A glutamate on one helix of the archaeal mRNA interferase RelE/StbE lay at the center of the site, with polar neighbors on one side and hydrophobic ones on the other. The starting design, a 91-residue helical minibinder, laid its second helix across this glutamate and its first and third helices against the target's N-terminal strand. All structures and outcomes described here were computed, and none was measured.

Target sequence: MSYSLFISSECKKEIKKLTRKNVQLENILEKKIKDILENPTRFKPLRNELAGHYRVHIMTSFVLIFTVDLEERTVSLVHFSHHDDAYKR

Starting binder sequence: MAFLRYFFRLFKRFKKKIKNLSKKERKKVLKELINEAKEEYAFHYRMLIRLYNRSDDPEQKKQLAKQIIQAYRDFKEVMKEIEKALREVEQ

This is the structural model for those sequences.
């Protein structure tokens, strides 16, 4: 059973910026989002101050962070950044 | 539904903020909000369409199709509310 997608405004801006001239990244990101929506809970959640958040790598250089609302069956994309910037917030 | 919740929260925040502005500034803020809503919808719609086209799972396609339809309805409702607010300022 598939999940609904929400993307925060900040994450939309990050995706637009990072994929603007990178069709390969855009395609790989979209394939990963599709997989997340099919079964988001197969991914490991983060711990401590980021509890409830999930982290996945996109290619070797990028990180996507999302949350899952099991009750509303919604995946929320929160942050998309280059690996070196992932913990800046 | 997700698009609508986000945008109504944003709209309510701007409504409170503009109560103390001049008529000219209120119009400017509302017009900027219209453009922002259009850009947010365009991005959301494009993402949903691309995910729909990538999916081989009939249940996922059905859910994405529901989201595409609902996103349009949500966008139209948001635009209606902002445009109503803009007309009230112009009176």
């Amino acid at each position: 059973m598939s999940y609904s997608l929400f993307i925060s405004s900040e994450c939309k801006k990050e995706i637009k910026k990072l994929t603007r001239k990178n069709v390969q990244l855009e395609n790989i990101l979209e394939k990963k989002i599709k997989d997340i929506l099919e079964n988001p809970t197969r991914f490991k959640p983060l711990r401590n101050e980021l509890a409830g958040h999930y982290r996945v790598h996109i290619m070797t250089s990028f990180v996507l962070i999302f949350t899952v609302d099991l009750e509303e069956r919604t995946v929320s994309l929160v942050h998309f950044s280059h690996h070196d910037d992932a913990y800046k917030r | 539904m997700a698009f609508l919740r986000y945008f109504f929260r944003l709209f309510k925040r701007f409504k409170k903020k503009i109560k103390n502005l001049s008529k000219k500034e209120r119009k400017k803020v509302l017009k900027e909000l219209i453009n922002e809503a259009k850009e947010e919808y365009a991005f959301h719609y494009r993402m949903l369409i691309r995910l729909y086209n990538r999916s081989d799972d009939p249940e996922q396609k059905k859910q994405l199709a529901k989201q595409i339809i609902q996103a349009y309805r949500d966008f139209k409702e948001v635009m209606k509310e902002i445009e109503k607010a803009l007309r009230e300022v112009e009176q």

Each candidate was made from the parent, meaning the best design up to that point, and compared with it. Substitutions were always in the binder.

The first candidate was R54H+Q63L. In the binder's second helix, R54 had formed a salt bridge with the central glutamate, target E30, and a hydrogen bond with target N27. In the third helix, Q63 had rested on target S2 and hydrogen-bonded to S4. With both substitutions, the modelled complex seemed far more loosely bound, and no reliable binding arrangement emerged. Histidine is shorter than arginine and mostly uncharged, and leucine's side chain cannot hydrogen-bond, so either could have been responsible.

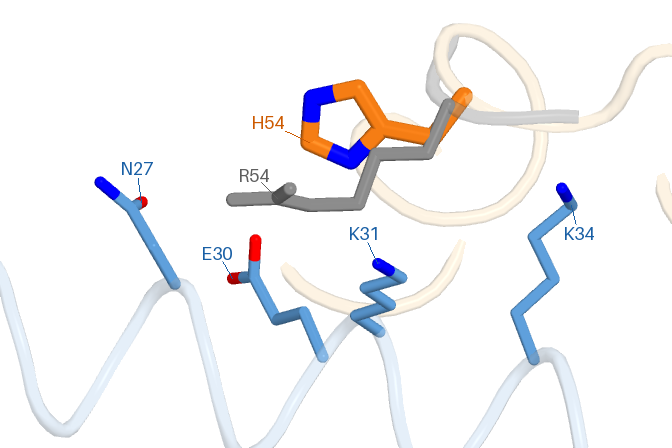
R54H is shown near target N27, E30, K31 and K34, with the old side chain gray, the new one orange and target residues blue. These views use one predicted model apiece and draw its polar contacts as dashes; some don't hold up in repeat predictions, and the text doesn't count them.

L51K changed a second-helix leucine that had packed against target E30, I33 and K34. The binder was predicted to bind much worse, and its position became uncertain. Despite the nearby glutamate, this spot probably needed a hydrocarbon, since lysine would bring a charge against I33 and close to the positive K34.

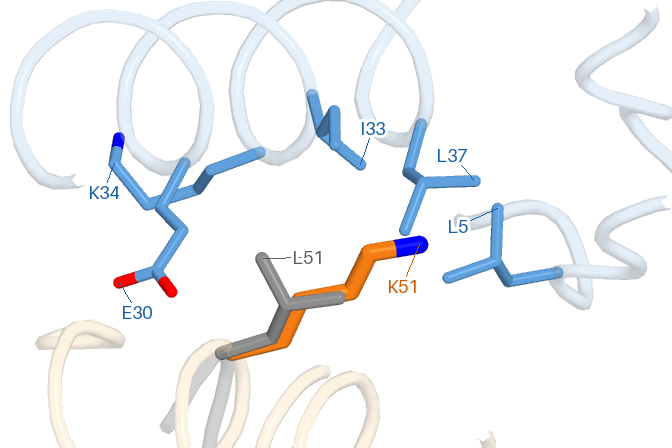
L51K, laid onto the earlier design's pose, is shown with target L5, E30, I33, K34 and L37.

E39N+R50Q altered the same helix. Binder E39 had no consistent contact, whereas R50 had formed salt bridges with target E26 and E30. This binder was predicted to grip far worse and could not be placed with confidence. Losing a positive charge beside those glutamates was the likelier cause, although the substitutions were not separated.

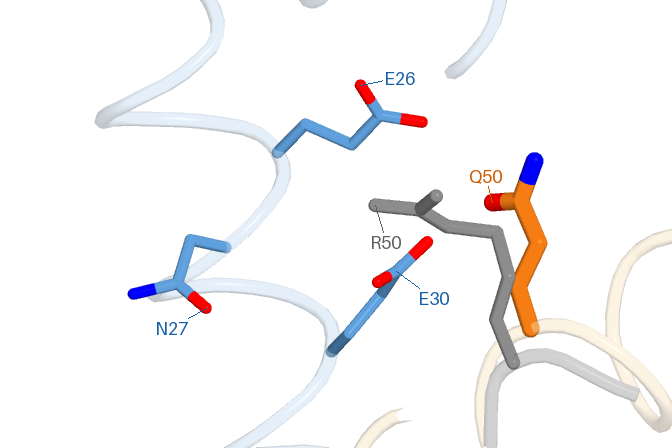
R50Q is shown with target E26, N27 and E30.

R54S on its own replaced the arginine that had reached target N27 and E30. The variant was predicted to be strongly affinity-lowering, and it yielded no dependable model of the complex. Serine was presumably too short to span the gap, and it had no charge to offer E30.

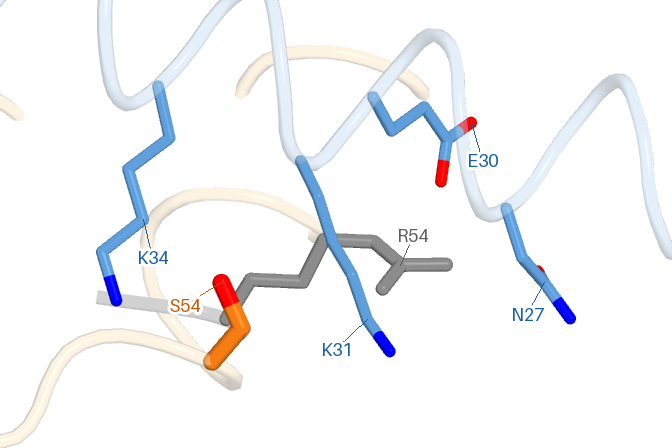
R54S is shown with target N27, E30, K31 and K34.

D57V+Q67T combined changes in a loop and the third helix. Binder D57 had sat near the like charge of target E38, while Q67 had packed on target S4 and hydrogen-bonded to the backbone of L5. Predicted binding suffered greatly, leaving the orientation unresolved. Any relief from repulsion was evidently insufficient. Threonine may have been too short to reach the strand, though valine could also have disturbed the loop.

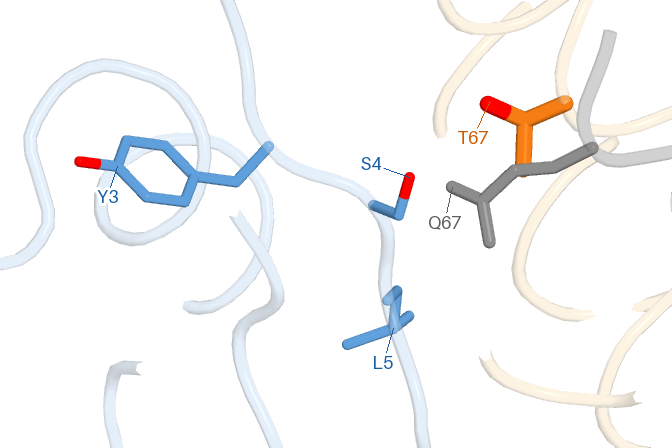
Q67T is shown with target Y3, S4 and L5.

D57Y+Q60N replaced the same aspartate near target E38, along with binder Q60, which had touched target S2 and E38 and hydrogen-bonded to the backbone of K34. So edited, the binder was expected to bind far less strongly, and no convincing complex was found. Both candidates lacking D57 had fared badly, suggesting that it supported the loop, but each carried another substitution that could explain the result.

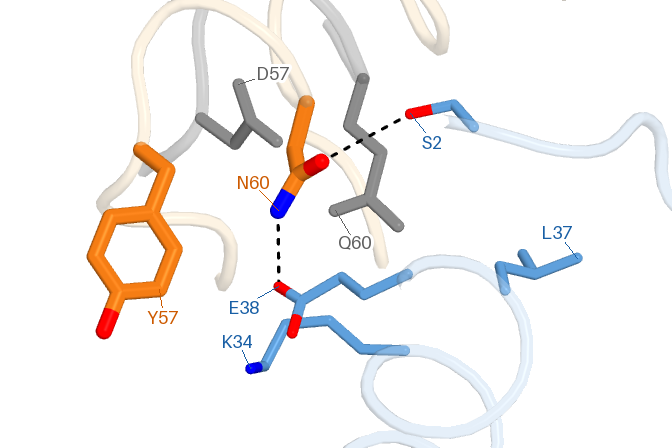
Q60N and D57Y are shown with target S2, K34, L37 and E38.

R54K exchanged the arginine contacting target N27 and E30 for lysine. The modelled complex seemed more tightly bound, and this candidate became the parent. K54 kept the packing and salt bridge with E30 but lost the contacts with N27. Set beside histidine and serine, this suggested that a long, positive side chain mattered more than the hydrogen bond. The contacts did not explain why lysine surpassed arginine.

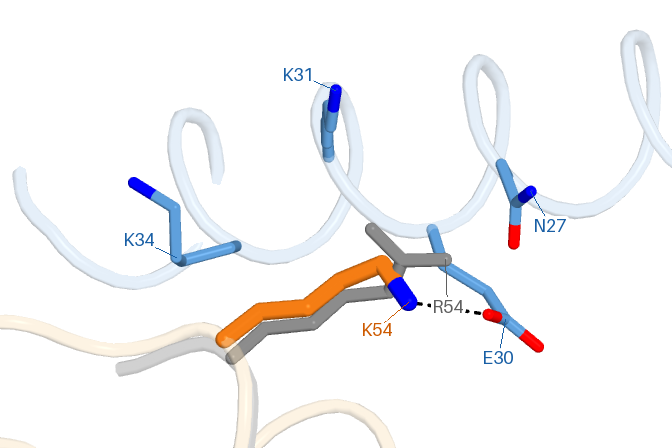
R54K is shown with target N27, E30, K31 and K34.

Q63N shortened the binder glutamine that had touched target S2 and hydrogen-bonded to S4. The binder was predicted to bind better, and N63 joined K54 in the parent. The asparagine still packed on S2 but now bonded to the backbone of target Y3, while binder Q60 lost its bond to the K34 backbone. The shorter amide may have fitted more comfortably against the start of the strand.

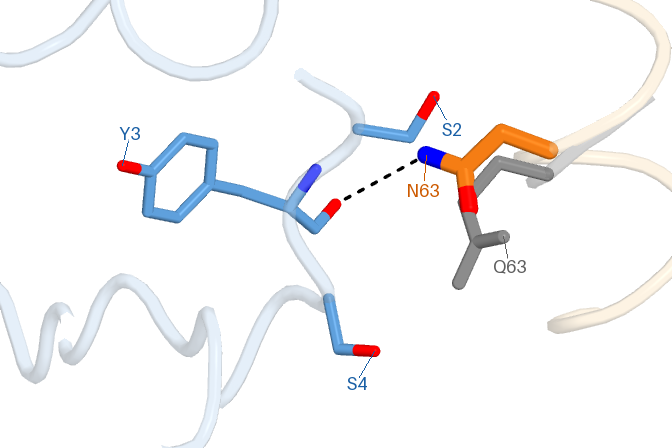
Q63N is shown with target S2, Y3 and S4.

E40P changed a second-helix glutamate that had hydrogen-bonded to target S9 and held target K12 through both a salt bridge and a backbone hydrogen bond. The predicted grip was far worse. P40 packed on K12 and kept the backbone bond, but the salt bridge and the bond to S9 disappeared. Elsewhere, binder E39 paired with target K16 and Q60 regained its bond to K34, while binder R46 lost its bridge to target E26 and R50 its bond to N27. Proline probably both removed a useful carboxylate and distorted the helix.

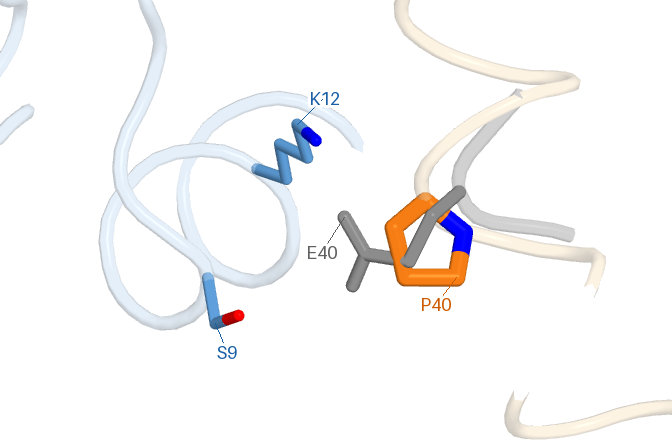
E40P is shown with target S9 and K12.

R9M replaced a first-helix arginine that had no steady contact with the target. It was predicted to be affinity-preserving, and the parent was retained. Methionine made no lasting contact either, so the charge here seemed to matter little.

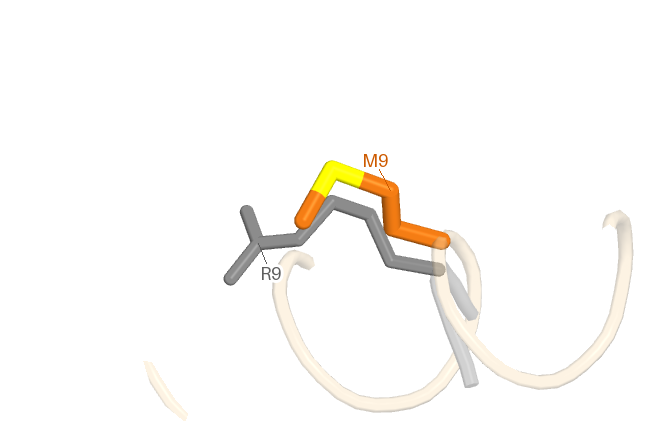
R9M is shown, with no target residue close enough to be drawn.

K54H replaced the binder lysine that had packed and paired with target E30. Predicted binding suffered severely, and the binder had no well-defined placement. This time histidine was the only change, strengthening the inference that E30 needed a partner with both reach and a dependable positive charge.

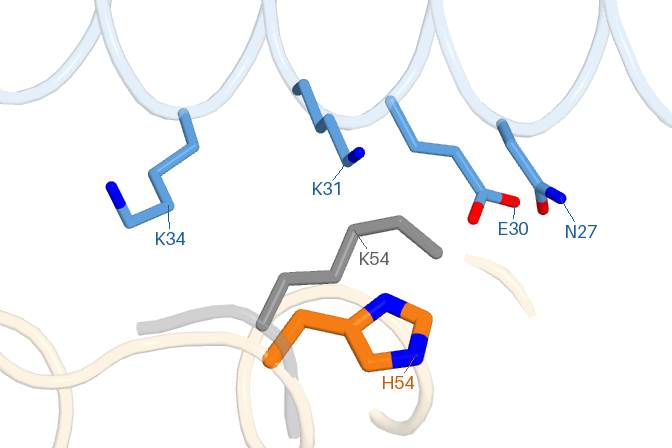
K54H is shown with target N27, E30, K31 and K34.

A71V enlarged a third-helix alanine that had no regular contact with the target. The edited binder was expected to bind less strongly. Valine also stayed out of contact, while binder H44 and Q60 gained hydrogen bonds to the backbones of target L5 and K34, respectively. These gains did not account for the decline. Valine's branched side chain, less suited to a helix, may have strained the binder.

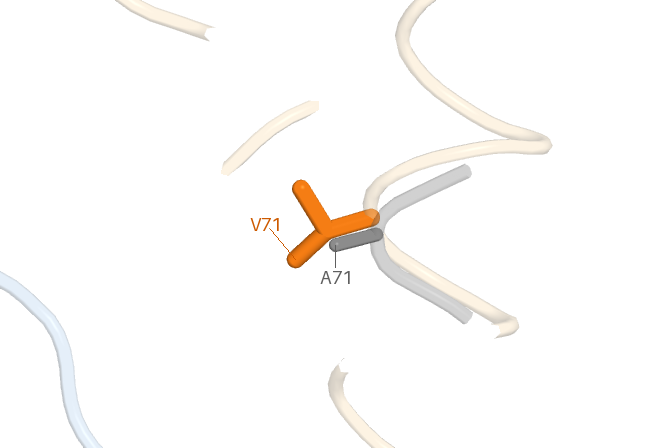
A71V is shown, with no target residue close enough to be drawn.

E40K reversed the charge of the binder glutamate that had engaged target S9 and K12. The modelled complex seemed far more loosely bound, with no trustworthy arrangement of the partners. Lysine would be expected to repel K12. Together with the proline result, this pointed to a preference for an acidic side chain.

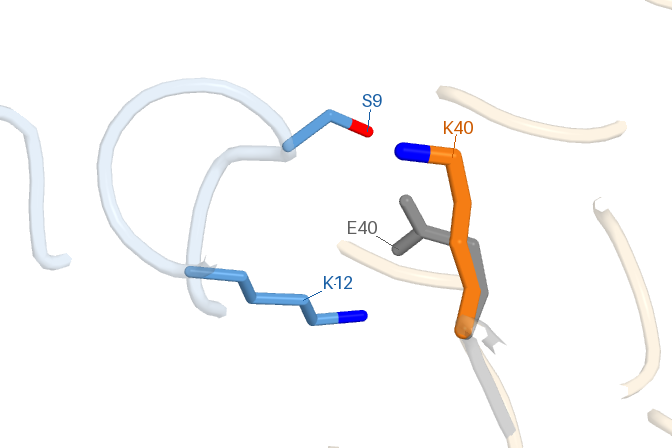
E40K, laid onto the earlier design's pose, is shown with target S9 and K12.

M47V changed a second-helix methionine that had packed on target I7, E30 and I33. The binder was predicted to bind much worse and could not be docked reliably. Valine is also hydrophobic, but it probably could not reach the surface that the longer, flexible methionine had covered.

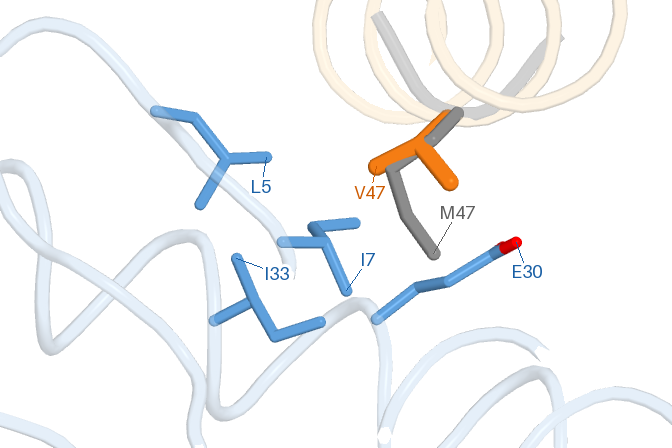
M47V is shown with target L5, I7, E30 and I33.

Q60F replaced a binder glutamine that, in this parent, had packed only on target E38. The predicted grip was about the same, and the parent stayed unchanged. The ring lay against target K34, L37 and E38. It appeared to suit the leucine and the hydrocarbon stems of the charged residues, yet the wider contact brought no clear gain.

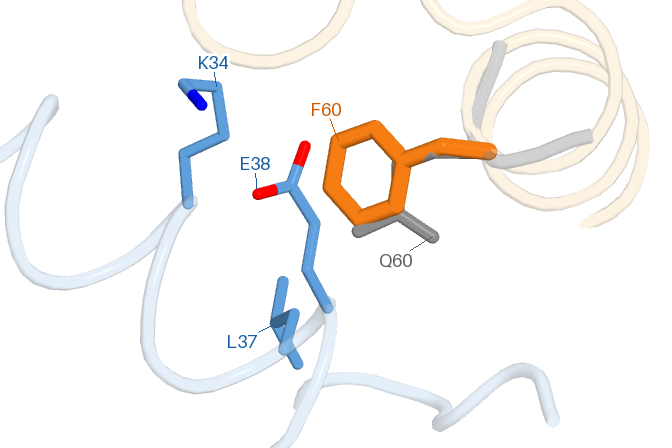
Q60F is shown with target K34, L37 and E38.

F43W enlarged a second-helix ring that had rested on target K12, I15 and K16. The variant was predicted to be affinity-lowering. Tryptophan kept those contacts and added target I7, and binder E59 reached target M1. However, binder M47 lost I7 and I33, and Q67 lost a bond to the backbone of target Y3. The larger ring probably crowded the methionine out of place.

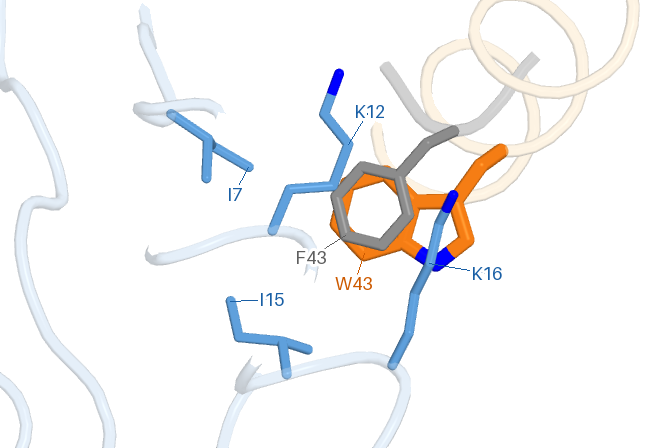
F43W is shown with target I7, K12, I15 and K16.

L10R+Q60F changed a first-helix leucine with no stable target contact and the glutamine that had packed on target E38. Predicted binding improved, and both substitutions were kept. R10 formed a salt bridge with target E10, and F60 covered target S2, K34, L37 and E38. Binder Y6 gained a bond to the target's S9 backbone and H44 packed on L5, while E40 lost its bridge to K12 and N63 its bond to Y3. Because Q60F alone had made little difference, the arginine probably supplied the gain, by itself or in cooperation with the ring.

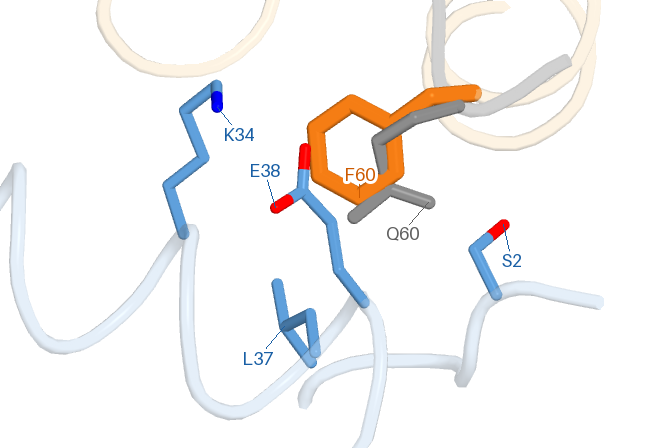
Q60F is shown with target S2, K34, L37 and E38.

This candidate, L10R+R54K+Q60F+Q63N relative to the start, was the best overall. Its interface was modelled with confidence, and it was predicted to bind far better than the starting design.

Final binder sequence: MAFLRYFFRRFKRFKKKIKNLSKKERKKVLKELINEAKEEYAFHYRMLIRLYNKSDDPEFKKNLAKQIIQAYRDFKEVMKEIEKALREVEQ

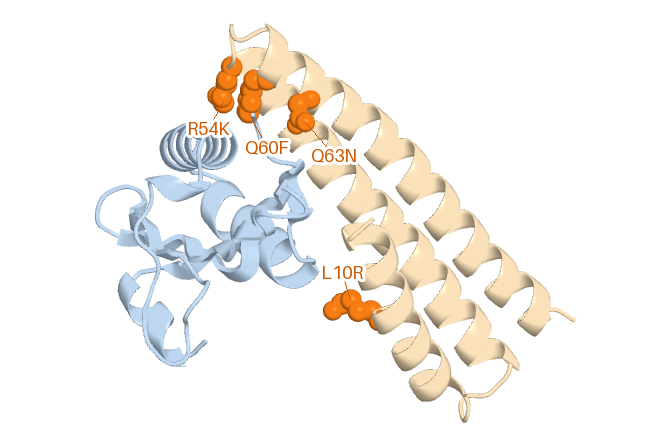
The final complex is shown with the target pale blue, the binder pale orange and the side chains that differ from the start as orange spheres.

The predictions favored a binder whose second helix matched the target's alternation of charged and hydrophobic surfaces. Around target E26 and E30, they favored long, positive side chains: lysine at binder position 54 and, less directly shown, arginine at 50. Alongside these, M47 and L51 covered target I33, and F43 lay on I15 and its flanking lysines. Position 40 favored glutamate near target S9 and K12, even though its salt bridge was absent from the final model. At the edges, the preferred design placed the amides N63 and Q67 along the target's N-terminus, R10 opposite target E10, and a tolerated phenylalanine at 60 over target L37.

The predictions disfavored short or uncharged residues at binder position 54, lysine at 51, lysine or proline at 40, and valine at 47 or 71. They also disfavored tryptophan at 43, where extra contact appeared to come at a neighbor's expense.